Mutating a nanobody against bacterial thioredoxin

The target was a bacterial thioredoxin, with this sequence: MSVPHLTTADYEQKVGDYKKVDKWTFKGERPCLVDFYTTWCVYCKNLNPILDDLKKEFAGKVDFYKVDLDKEPKLEEAYNIRTVPTLLLCRADGSYKQMLGTVSKLELKKIIEKELL

The binder was a nanobody (VHH), which began as: QVQLQESGGGLVQAGGSLRLSCAASGSISSDSVMGWYRQAPGKQRELVAVINSGAHGYADSVKGRFTISRDNAKNTVYLQMDSLRPEDTAVYYCNALVPSYPSRRYWGQGTQVTVSS

The two are predicted to dock like this:
Amino acid sequence: MSVPHLTTADYEQKVGDYKKVDKWTFKGERPCLVDFYTTWCVYCKNLNPILDDLKKEFAGKVDFYKVDLDKEPKLEEAYNIRTVPTLLLCRADGSYKQMLGTVSKLELKKIIEKELL
Amino acid sequence: QVQLQESGGGLVQAGGSLRLSCAASGSISSDSVMGWYRQAPGKQRELVAVINSGAHGYADSVKGRFTISRDNAKNTVYLQMDSLRPEDTAVYYCNALVPSYPSRRYWGQGTQVTVSS
Repeated sequence: MSVPHLTTADYEQKVGDYKKVDKWTFKGERPCLVDFYTTWCVYCKNLNPILDDLKKEFAGKVDFYKVDLDKEPKLEEAYNIRTVPTLLLCRADGSYKQMLGTVSKLELKKIIEKELL
Repeated sequence: QVQLQESGGGLVQAGGSLRLSCAASGSISSDSVMGWYRQAPGKQRELVAVINSGAHGYADSVKGRFTISRDNAKNTVYLQMDSLRPEDTAVYYCNALVPSYPSRRYWGQGTQVTVSS
């Protein structure tokens, strides 16, 4: 199953209030990874199969989402996204980490295990 | 690093034409993805047109009326806007997606286009 896409409204329901990034309350039942991307981005396309694989491998432990910045500019602005792909690693305790999405599957798997589990 | 400067905006009668220019400075290459976005009052920013080295794309609302083109020697992208309508009134922003690792997004400051009925 491919990684589901979120609108800004979906993001507010499933992840958290993007308008309060300094005072953030995580809304998810479990840790999640959000991929911020654009359609015309070659490195974003290269990440897609990696995220599809990891979604399967972490099923029930980590939720995976994608956000198209060309359709969701409020999220781009709120997180000051300047590069794509950019990943947001949201922990269950309400903290999060933003990182560059140009990583190998093996490296990203290790990061997910370290930062989210 | 990359600076984008739009020009060519202004006031025009419905049915008229304008040509926007976006001059890029810094580390721009022919394999960068460049485009035009617009934001009308009270609306989200939307993609209007995009071009890379081999292809271009348009929003449905502007197909047949707007033409994107690129002069790599001048590092400049153009938007020829014909058959303008009041609904085209917006601030128009130039964008560049530079294929560094990861790809980096750059925005111009915008140029106002106003189409009077």

All structures and binding effects described here were predicted by computation, and none was measured. Residues are numbered sequentially along each chain, not by an antibody scheme.

The site consisted mostly of target loops. Binder Val33, Val50 and Asn52 surrounded target Trp40, while binder framework residues Tyr37, Gln44 and Arg45 met the target between Asp70 and Glu76. The binder's CDR3 lay against target Cys41, Tyr43, Thr83, Leu100 and Thr102 and formed backbone hydrogen bonds with target Arg82 and Val84. Each variant was made from, and compared with, the best design so far, called the current lead.

1. The first variant combined p.Val33Tyr in CDR1 with p.Tyr101Phe in CDR3 and came out behind in the prediction. Binder Val33 had rested on target Trp40, and binder Tyr101 on target Tyr43 and Thr102. The variant could not be placed reliably on the target, so it was unclear whether the added bulk or the missing hydroxyl mattered more. The starting design remained the current lead.

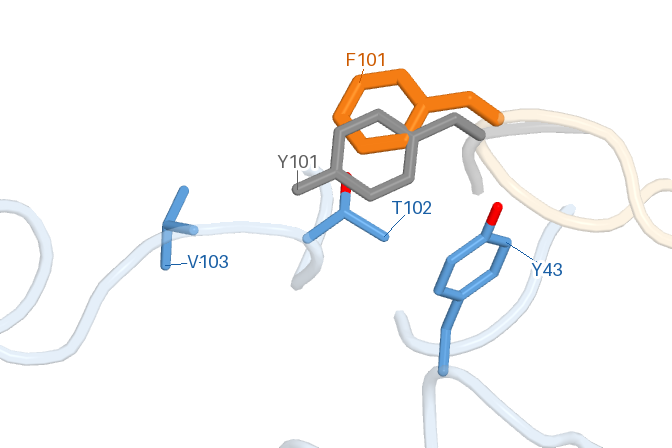
The p.Tyr101Phe mutation, with the old side chain in gray, the new one in orange, and target Tyr43, Thr102 and Val103 in blue. Dashes in these pictures mark polar contacts in a single prediction; the text counts only contacts that most of the models share.

2. With p.Ser103Tyr and p.Arg105Asn, both in CDR3, the design fell far behind in the prediction. Binder Ser103 and Arg105 had supplied the backbone bonds to target Val84 and Arg82, and the arginine had formed salt bridges with target Asp70 and Glu76. No dependable complex emerged. Short, neutral asparagine cannot replace those bridges, although the bulky tyrosine may also have contributed. Neither mutation was kept.

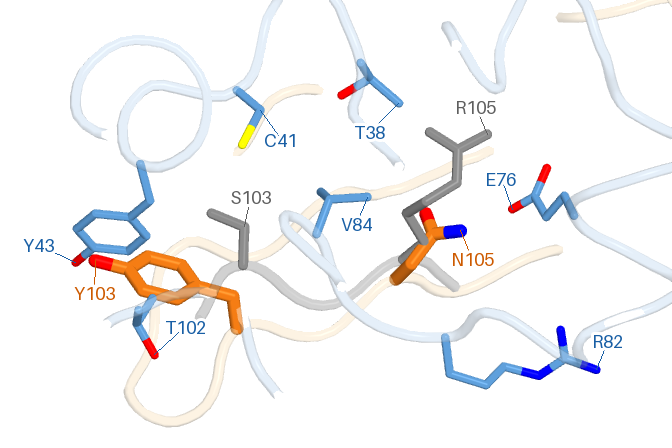
The p.Ser103Tyr and p.Arg105Asn variant laid onto the earlier pose, near target Tyr43, Glu76, Arg82 and Val84.

3. The CDR3 mutation p.Leu97Tyr came out behind and was dropped. Binder Leu97 had sat against target Cys41, but the tyrosine variant's binding mode was too uncertain to interpret. One possibility was that the space could not accommodate a rigid aromatic ring.

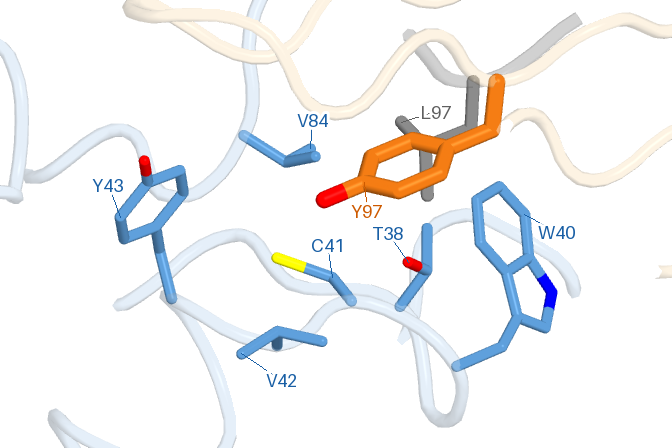
The p.Leu97Tyr mutation with target Thr38, Trp40, Cys41 and Val84.

4. In CDR2, p.Asn52Leu put the variant ahead in the prediction, making it the current lead. Both the old and the new side chain lay against target Trp40. The gain probably reflected a better chemical match, since leucine can cover an indole ring with hydrocarbon and avoids the cost of stripping water from an amide.

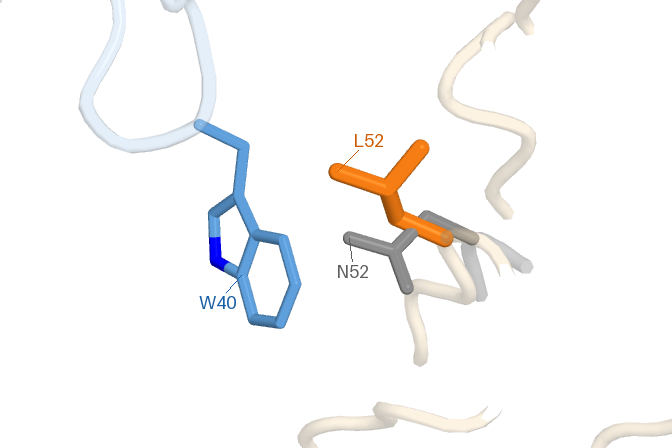
The p.Asn52Leu mutation beside target Trp40.

5. Pairing p.Ala55Ile in CDR2 with p.Pro99Trp in CDR3 left the variant behind the current lead. Binder Ala55 had grazed target Trp40, and the backbone of binder Pro99 had hydrogen-bonded to target Tyr43. The nanobody now docked differently, with its Ile55 against target Lys110 and Lys114 and its Trp99 against target Lys97, Met99, Ile111 and Glu115. The larger hydrophobic residues had found another surface without improving predicted binding, and both were discarded.

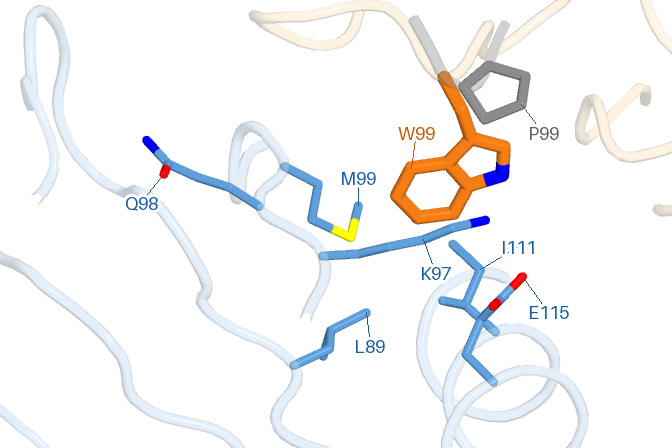
The p.Pro99Trp mutation, with the old binder laid onto the new pose, near target Lys97, Met99, Ile111 and Glu115.

6. The CDR3 variant p.Pro102Gly came out about level and was not adopted. Binder Pro102 had fitted against target Thr83, Leu100 and Thr102, whereas glycine only skimmed the surface. Binder Pro99 lost its bond to target Tyr43, and binder Tyr101 and Arg104 lost their packing on target Tyr43 and Thr83, respectively. Either these contacts were worth little or the flexibility of glycine compensated for them.

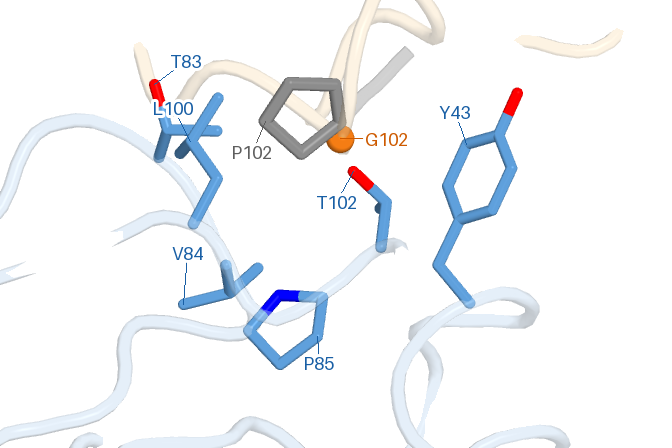
The p.Pro102Gly mutation with target Tyr43, Thr83, Leu100 and Thr102.

7. At the same position, p.Pro102Tyr finished behind in the prediction, so proline stayed. The tyrosine touched target Thr83 and Leu100 but not Thr102. The backbone bond to target Tyr43 passed from binder Pro99 to Ser100, and binder Tyr101 traded its packing on target Tyr43 and Thr102 for a backbone bond to the latter. Making room for the ring appeared to rearrange the loop unfavorably.

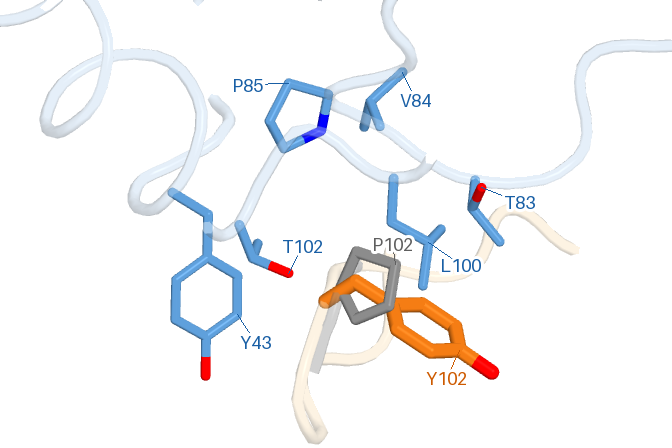
The p.Pro102Tyr mutation among target Tyr43, Thr83, Leu100 and Thr102.

8. A variant carrying p.Tyr101Phe and p.Ser103Met came out behind and was set aside. Binder Phe101 still lay on target Tyr43 and Thr102 but lacked the hydrogen bond that tyrosine made to the Thr102 backbone in the current lead. Binder Met103 kept the backbone bond to target Val84 and added packing on target Cys41 and Tyr43, while binder Pro99 lost its bond to Tyr43. The extra packing may not have repaid the lost bonds, but neither mutation could be blamed alone.

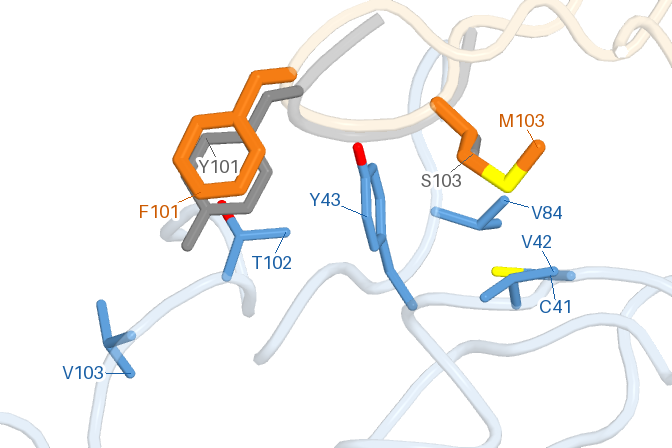
The p.Tyr101Phe and p.Ser103Met mutations with target Cys41, Tyr43, Val84 and Thr102.

9. The prediction placed p.Leu97Glu ahead, and this variant became the current lead. Binder Leu97 had touched target Cys41 and Val84. Glutamate kept the Val84 contact and hydrogen-bonded to target Thr38, while binder Pro99 and Arg105 gained packing on target Tyr43 and Val84, respectively. A flexible side chain able to accept a bond from threonine seemed to suit this position better than either leucine or tyrosine.

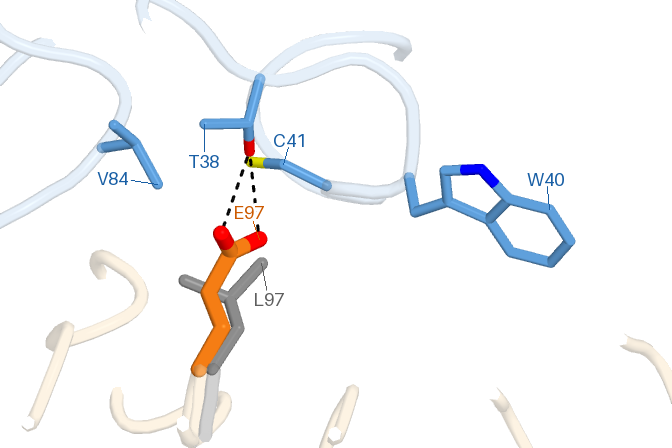
The p.Leu97Glu mutation with target Thr38, Trp40, Cys41 and Val84.

10. Together, p.Tyr101Asn and p.Pro102Gly came out ahead, and both were carried forward. Binder Asn101 replaced aromatic packing on target Tyr43 and Thr102 with a hydrogen bond to Thr102, and glycine gave up most of the proline's contact. The backbone of binder Ser100 gained a bond to target Tyr43, and binder Glu97 shifted its packing from target Val84 to Thr38. Smaller residues may have let the loop settle better. Glycine alone had been neutral in an earlier lead, but asparagine was never tested alone, so the gain belonged to the pair.

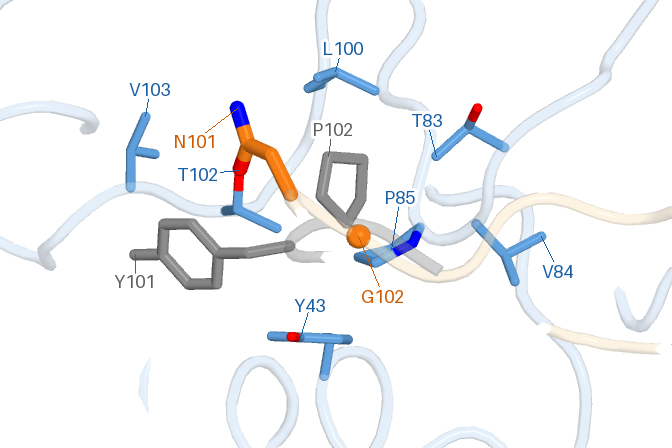
The p.Tyr101Asn and p.Pro102Gly mutations near target Tyr43, Thr83, Leu100 and Thr102.

11. The CDR3 combination of p.Ser100Gly and p.Asn101His ran about even with the current lead and was not kept. Binder Gly100 preserved the backbone bond to target Tyr43, which required no side chain. Binder His101 lost the bond to target Thr102 and only brushed target Thr83 and Leu100, suggesting that this bond was dispensable or that glycine offset its loss.

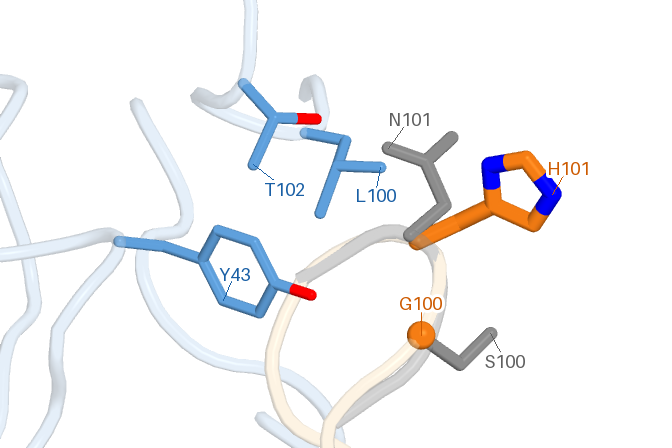
The p.Ser100Gly and p.Asn101His mutations with target Tyr43, Leu100 and Thr102.

12. In CDR2, p.Val50Ile left the prediction essentially unchanged, and valine was retained. Both side chains rested on target Trp40, so the additional carbon was apparently tolerated without adding anything useful.

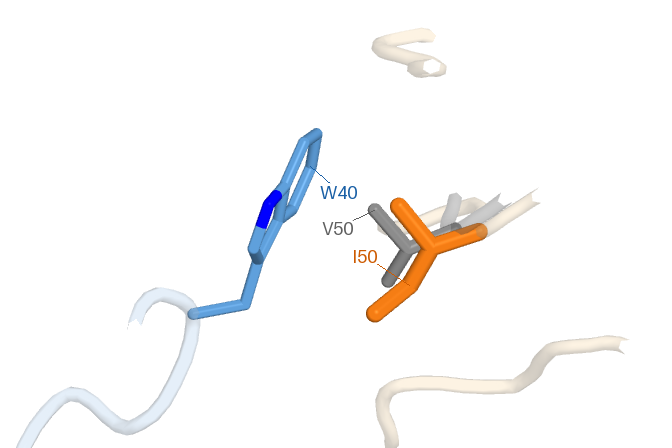
The p.Val50Ile mutation beside target Trp40.

13. The p.Ser100Asp variant came out roughly level, leaving the current lead in place. Binder Ser100 had made a backbone bond to target Tyr43, whereas aspartate scarcely reached that residue, and binder Pro99 lost its packing there as well. The contacts did not explain why these losses cost so little.

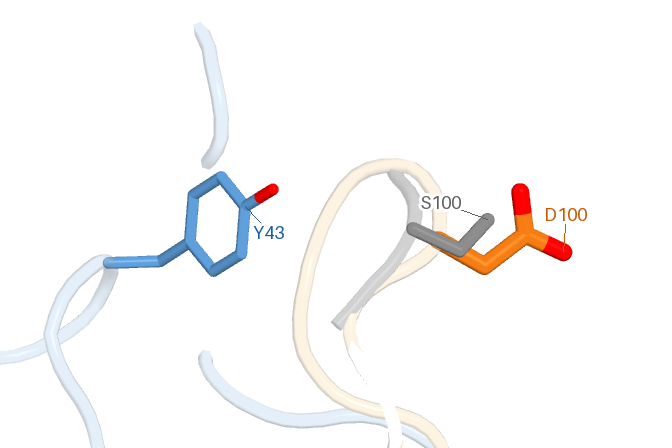
The p.Ser100Asp mutation beside target Tyr43.

14. Introducing p.Leu52Ile with p.Arg105Tyr sent the design far behind in the prediction, and neither was retained. Binder Leu52 had covered target Trp40, and binder Arg105 had paired with target Asp70 and Glu76. The variant had no trustworthy docking arrangement. Removing the positive charge seemed the likelier cause, although the altered branching at position 52 was not tested separately.

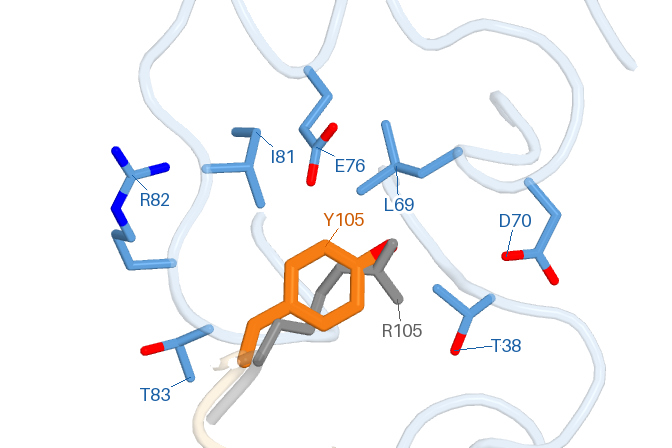
The p.Arg105Tyr mutation with target Thr38, Asp70, Glu76 and Arg82.

15. With p.Gly57Thr in CDR2 and p.Ser100Gly in CDR3, the variant came out ahead and became the current lead. Binder Thr57 packed against target Trp40, which glycine had hardly reached. Binder Gly100 kept the backbone bond to target Tyr43, and binder Ser103 gained contact with the same tyrosine. Fuller coverage of both aromatic residues was a plausible explanation, though the two mutations could not be credited separately.

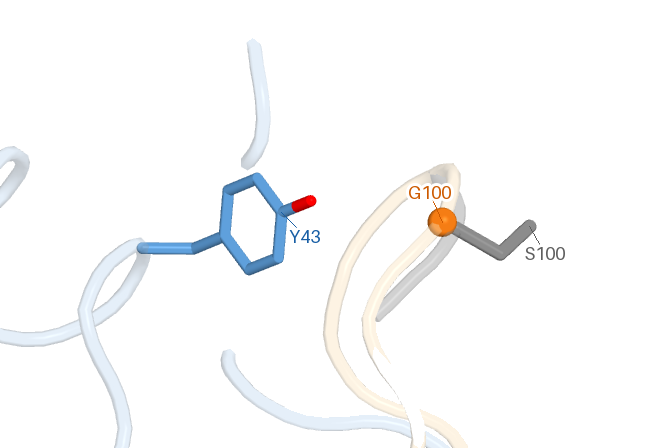
The p.Ser100Gly mutation beside target Tyr43.

16. The p.Gly102Met variant landed far behind, so glycine stayed. Methionine pressed against target Thr83 and Leu100 where glycine had made only glancing contacts, and binder Asn101 lost its bond to target Thr102. That bond had been lost harmlessly in variant 11, so it was unlikely to be the whole explanation. As with tyrosine here, a large side chain probably interfered with the shape of the loop.

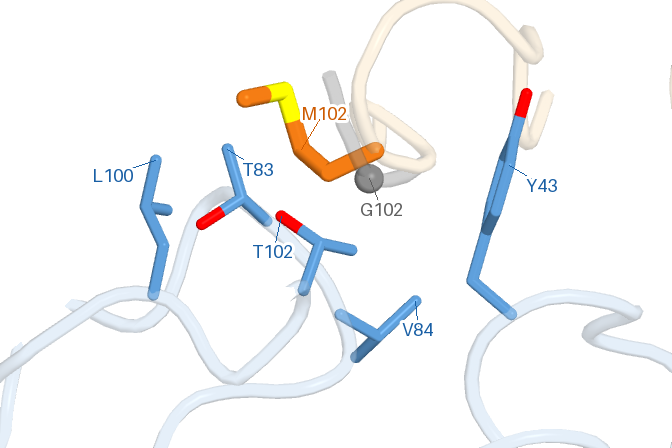
The p.Gly102Met mutation with target Thr83, Leu100 and Thr102.

17. On its own, p.Ser103Arg came out far behind in the prediction and was rejected. Binder Arg103 kept the backbone bond to target Val84 and the contact with target Tyr43, and it also reached target Cys41, but binder Pro99 lost its packing on Tyr43. These modest changes hardly accounted for so large a setback. Crowding or a poorly solvated charge may have contributed, and crowding would also fit the earlier variants with tyrosine or methionine here.

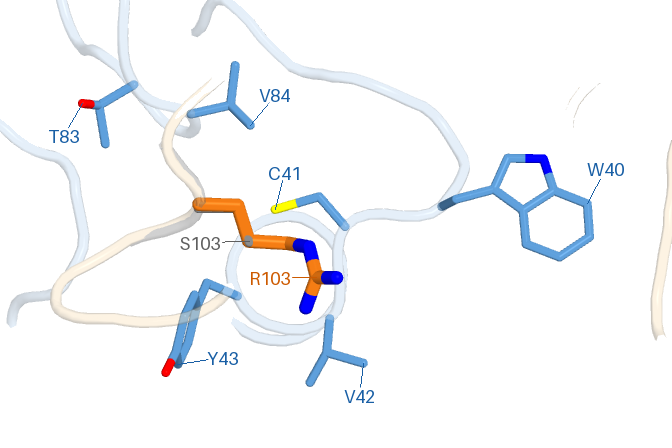
The p.Ser103Arg mutation among target Cys41, Tyr43 and Val84.

18. The single mutation p.Arg105Val put the variant far behind the current lead. Binder Arg105 had bridged target Asp70 and Glu76, bonded to the backbone of target Arg82 and leaned on target Val84. With valine, no reliable complex was predicted. This isolated the position changed in variants 2 and 14 and supported the inference that it needed a long, positively charged side chain.

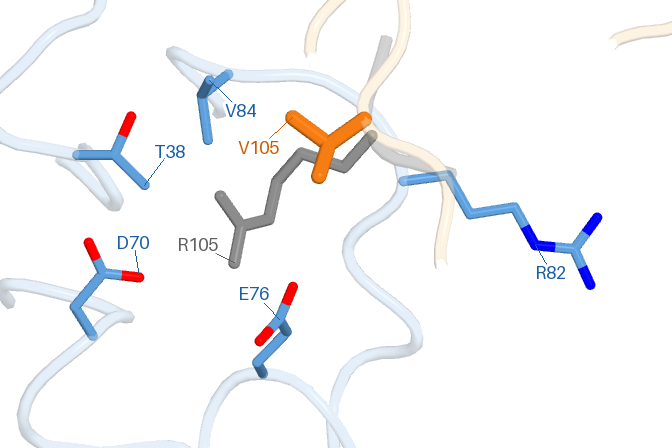
The p.Arg105Val variant laid onto the earlier pose, near target Asp70, Glu76, Arg82 and Val84.

The best design overall was variant 15, which came out far ahead of the starting nanobody in the prediction and had a confidently modelled interface. It carried p.Asn52Leu, p.Gly57Thr, p.Leu97Glu, p.Ser100Gly, p.Tyr101Asn and p.Pro102Gly.

Its sequence was: QVQLQESGGGLVQAGGSLRLSCAASGSISSDSVMGWYRQAPGKQRELVAVILSGAHTYADSVKGRFTISRDNAKNTVYLQMDSLRPEDTAVYYCNAEVPGNGSRRYWGQGTQVTVSS

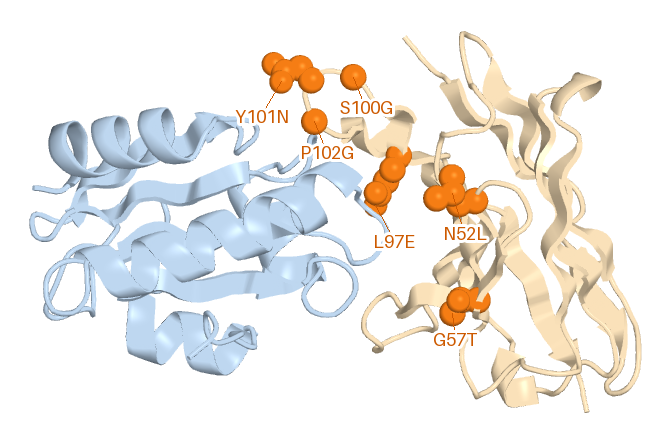
The whole final complex, with the target in pale blue, the binder in pale orange and the side chains that differ from the start as orange spheres.

Against this thioredoxin, the predictions favored a binder anchored by Arg105, whose charge met target Asp70 and Glu76 alongside the unchanged binder framework residues Tyr37 and Arg45. Around target Trp40, they favored modestly sized, largely nonpolar side chains: binder Val33, valine or isoleucine at 50, Leu52, Ala55 and Thr57. At binder position 97, the preferred residue was glutamate, hydrogen-bonded to target Thr38.

In the middle of CDR3, the predictions favored small residues and backbone hydrogen bonds. Binder Pro99 and Gly100 met target Tyr43, binder Asn101 reached target Thr102, binder Gly102 kept the loop compact, and binder Ser103 paired with the backbone of target Val84. The changes to avoid were replacement of binder Arg105, an aromatic ring at 97, and large side chains at 102 or 103, even when they added contacts. Extra bulk at binder positions 33, 55 and 99 was also suspect, although that evidence came only from paired mutations.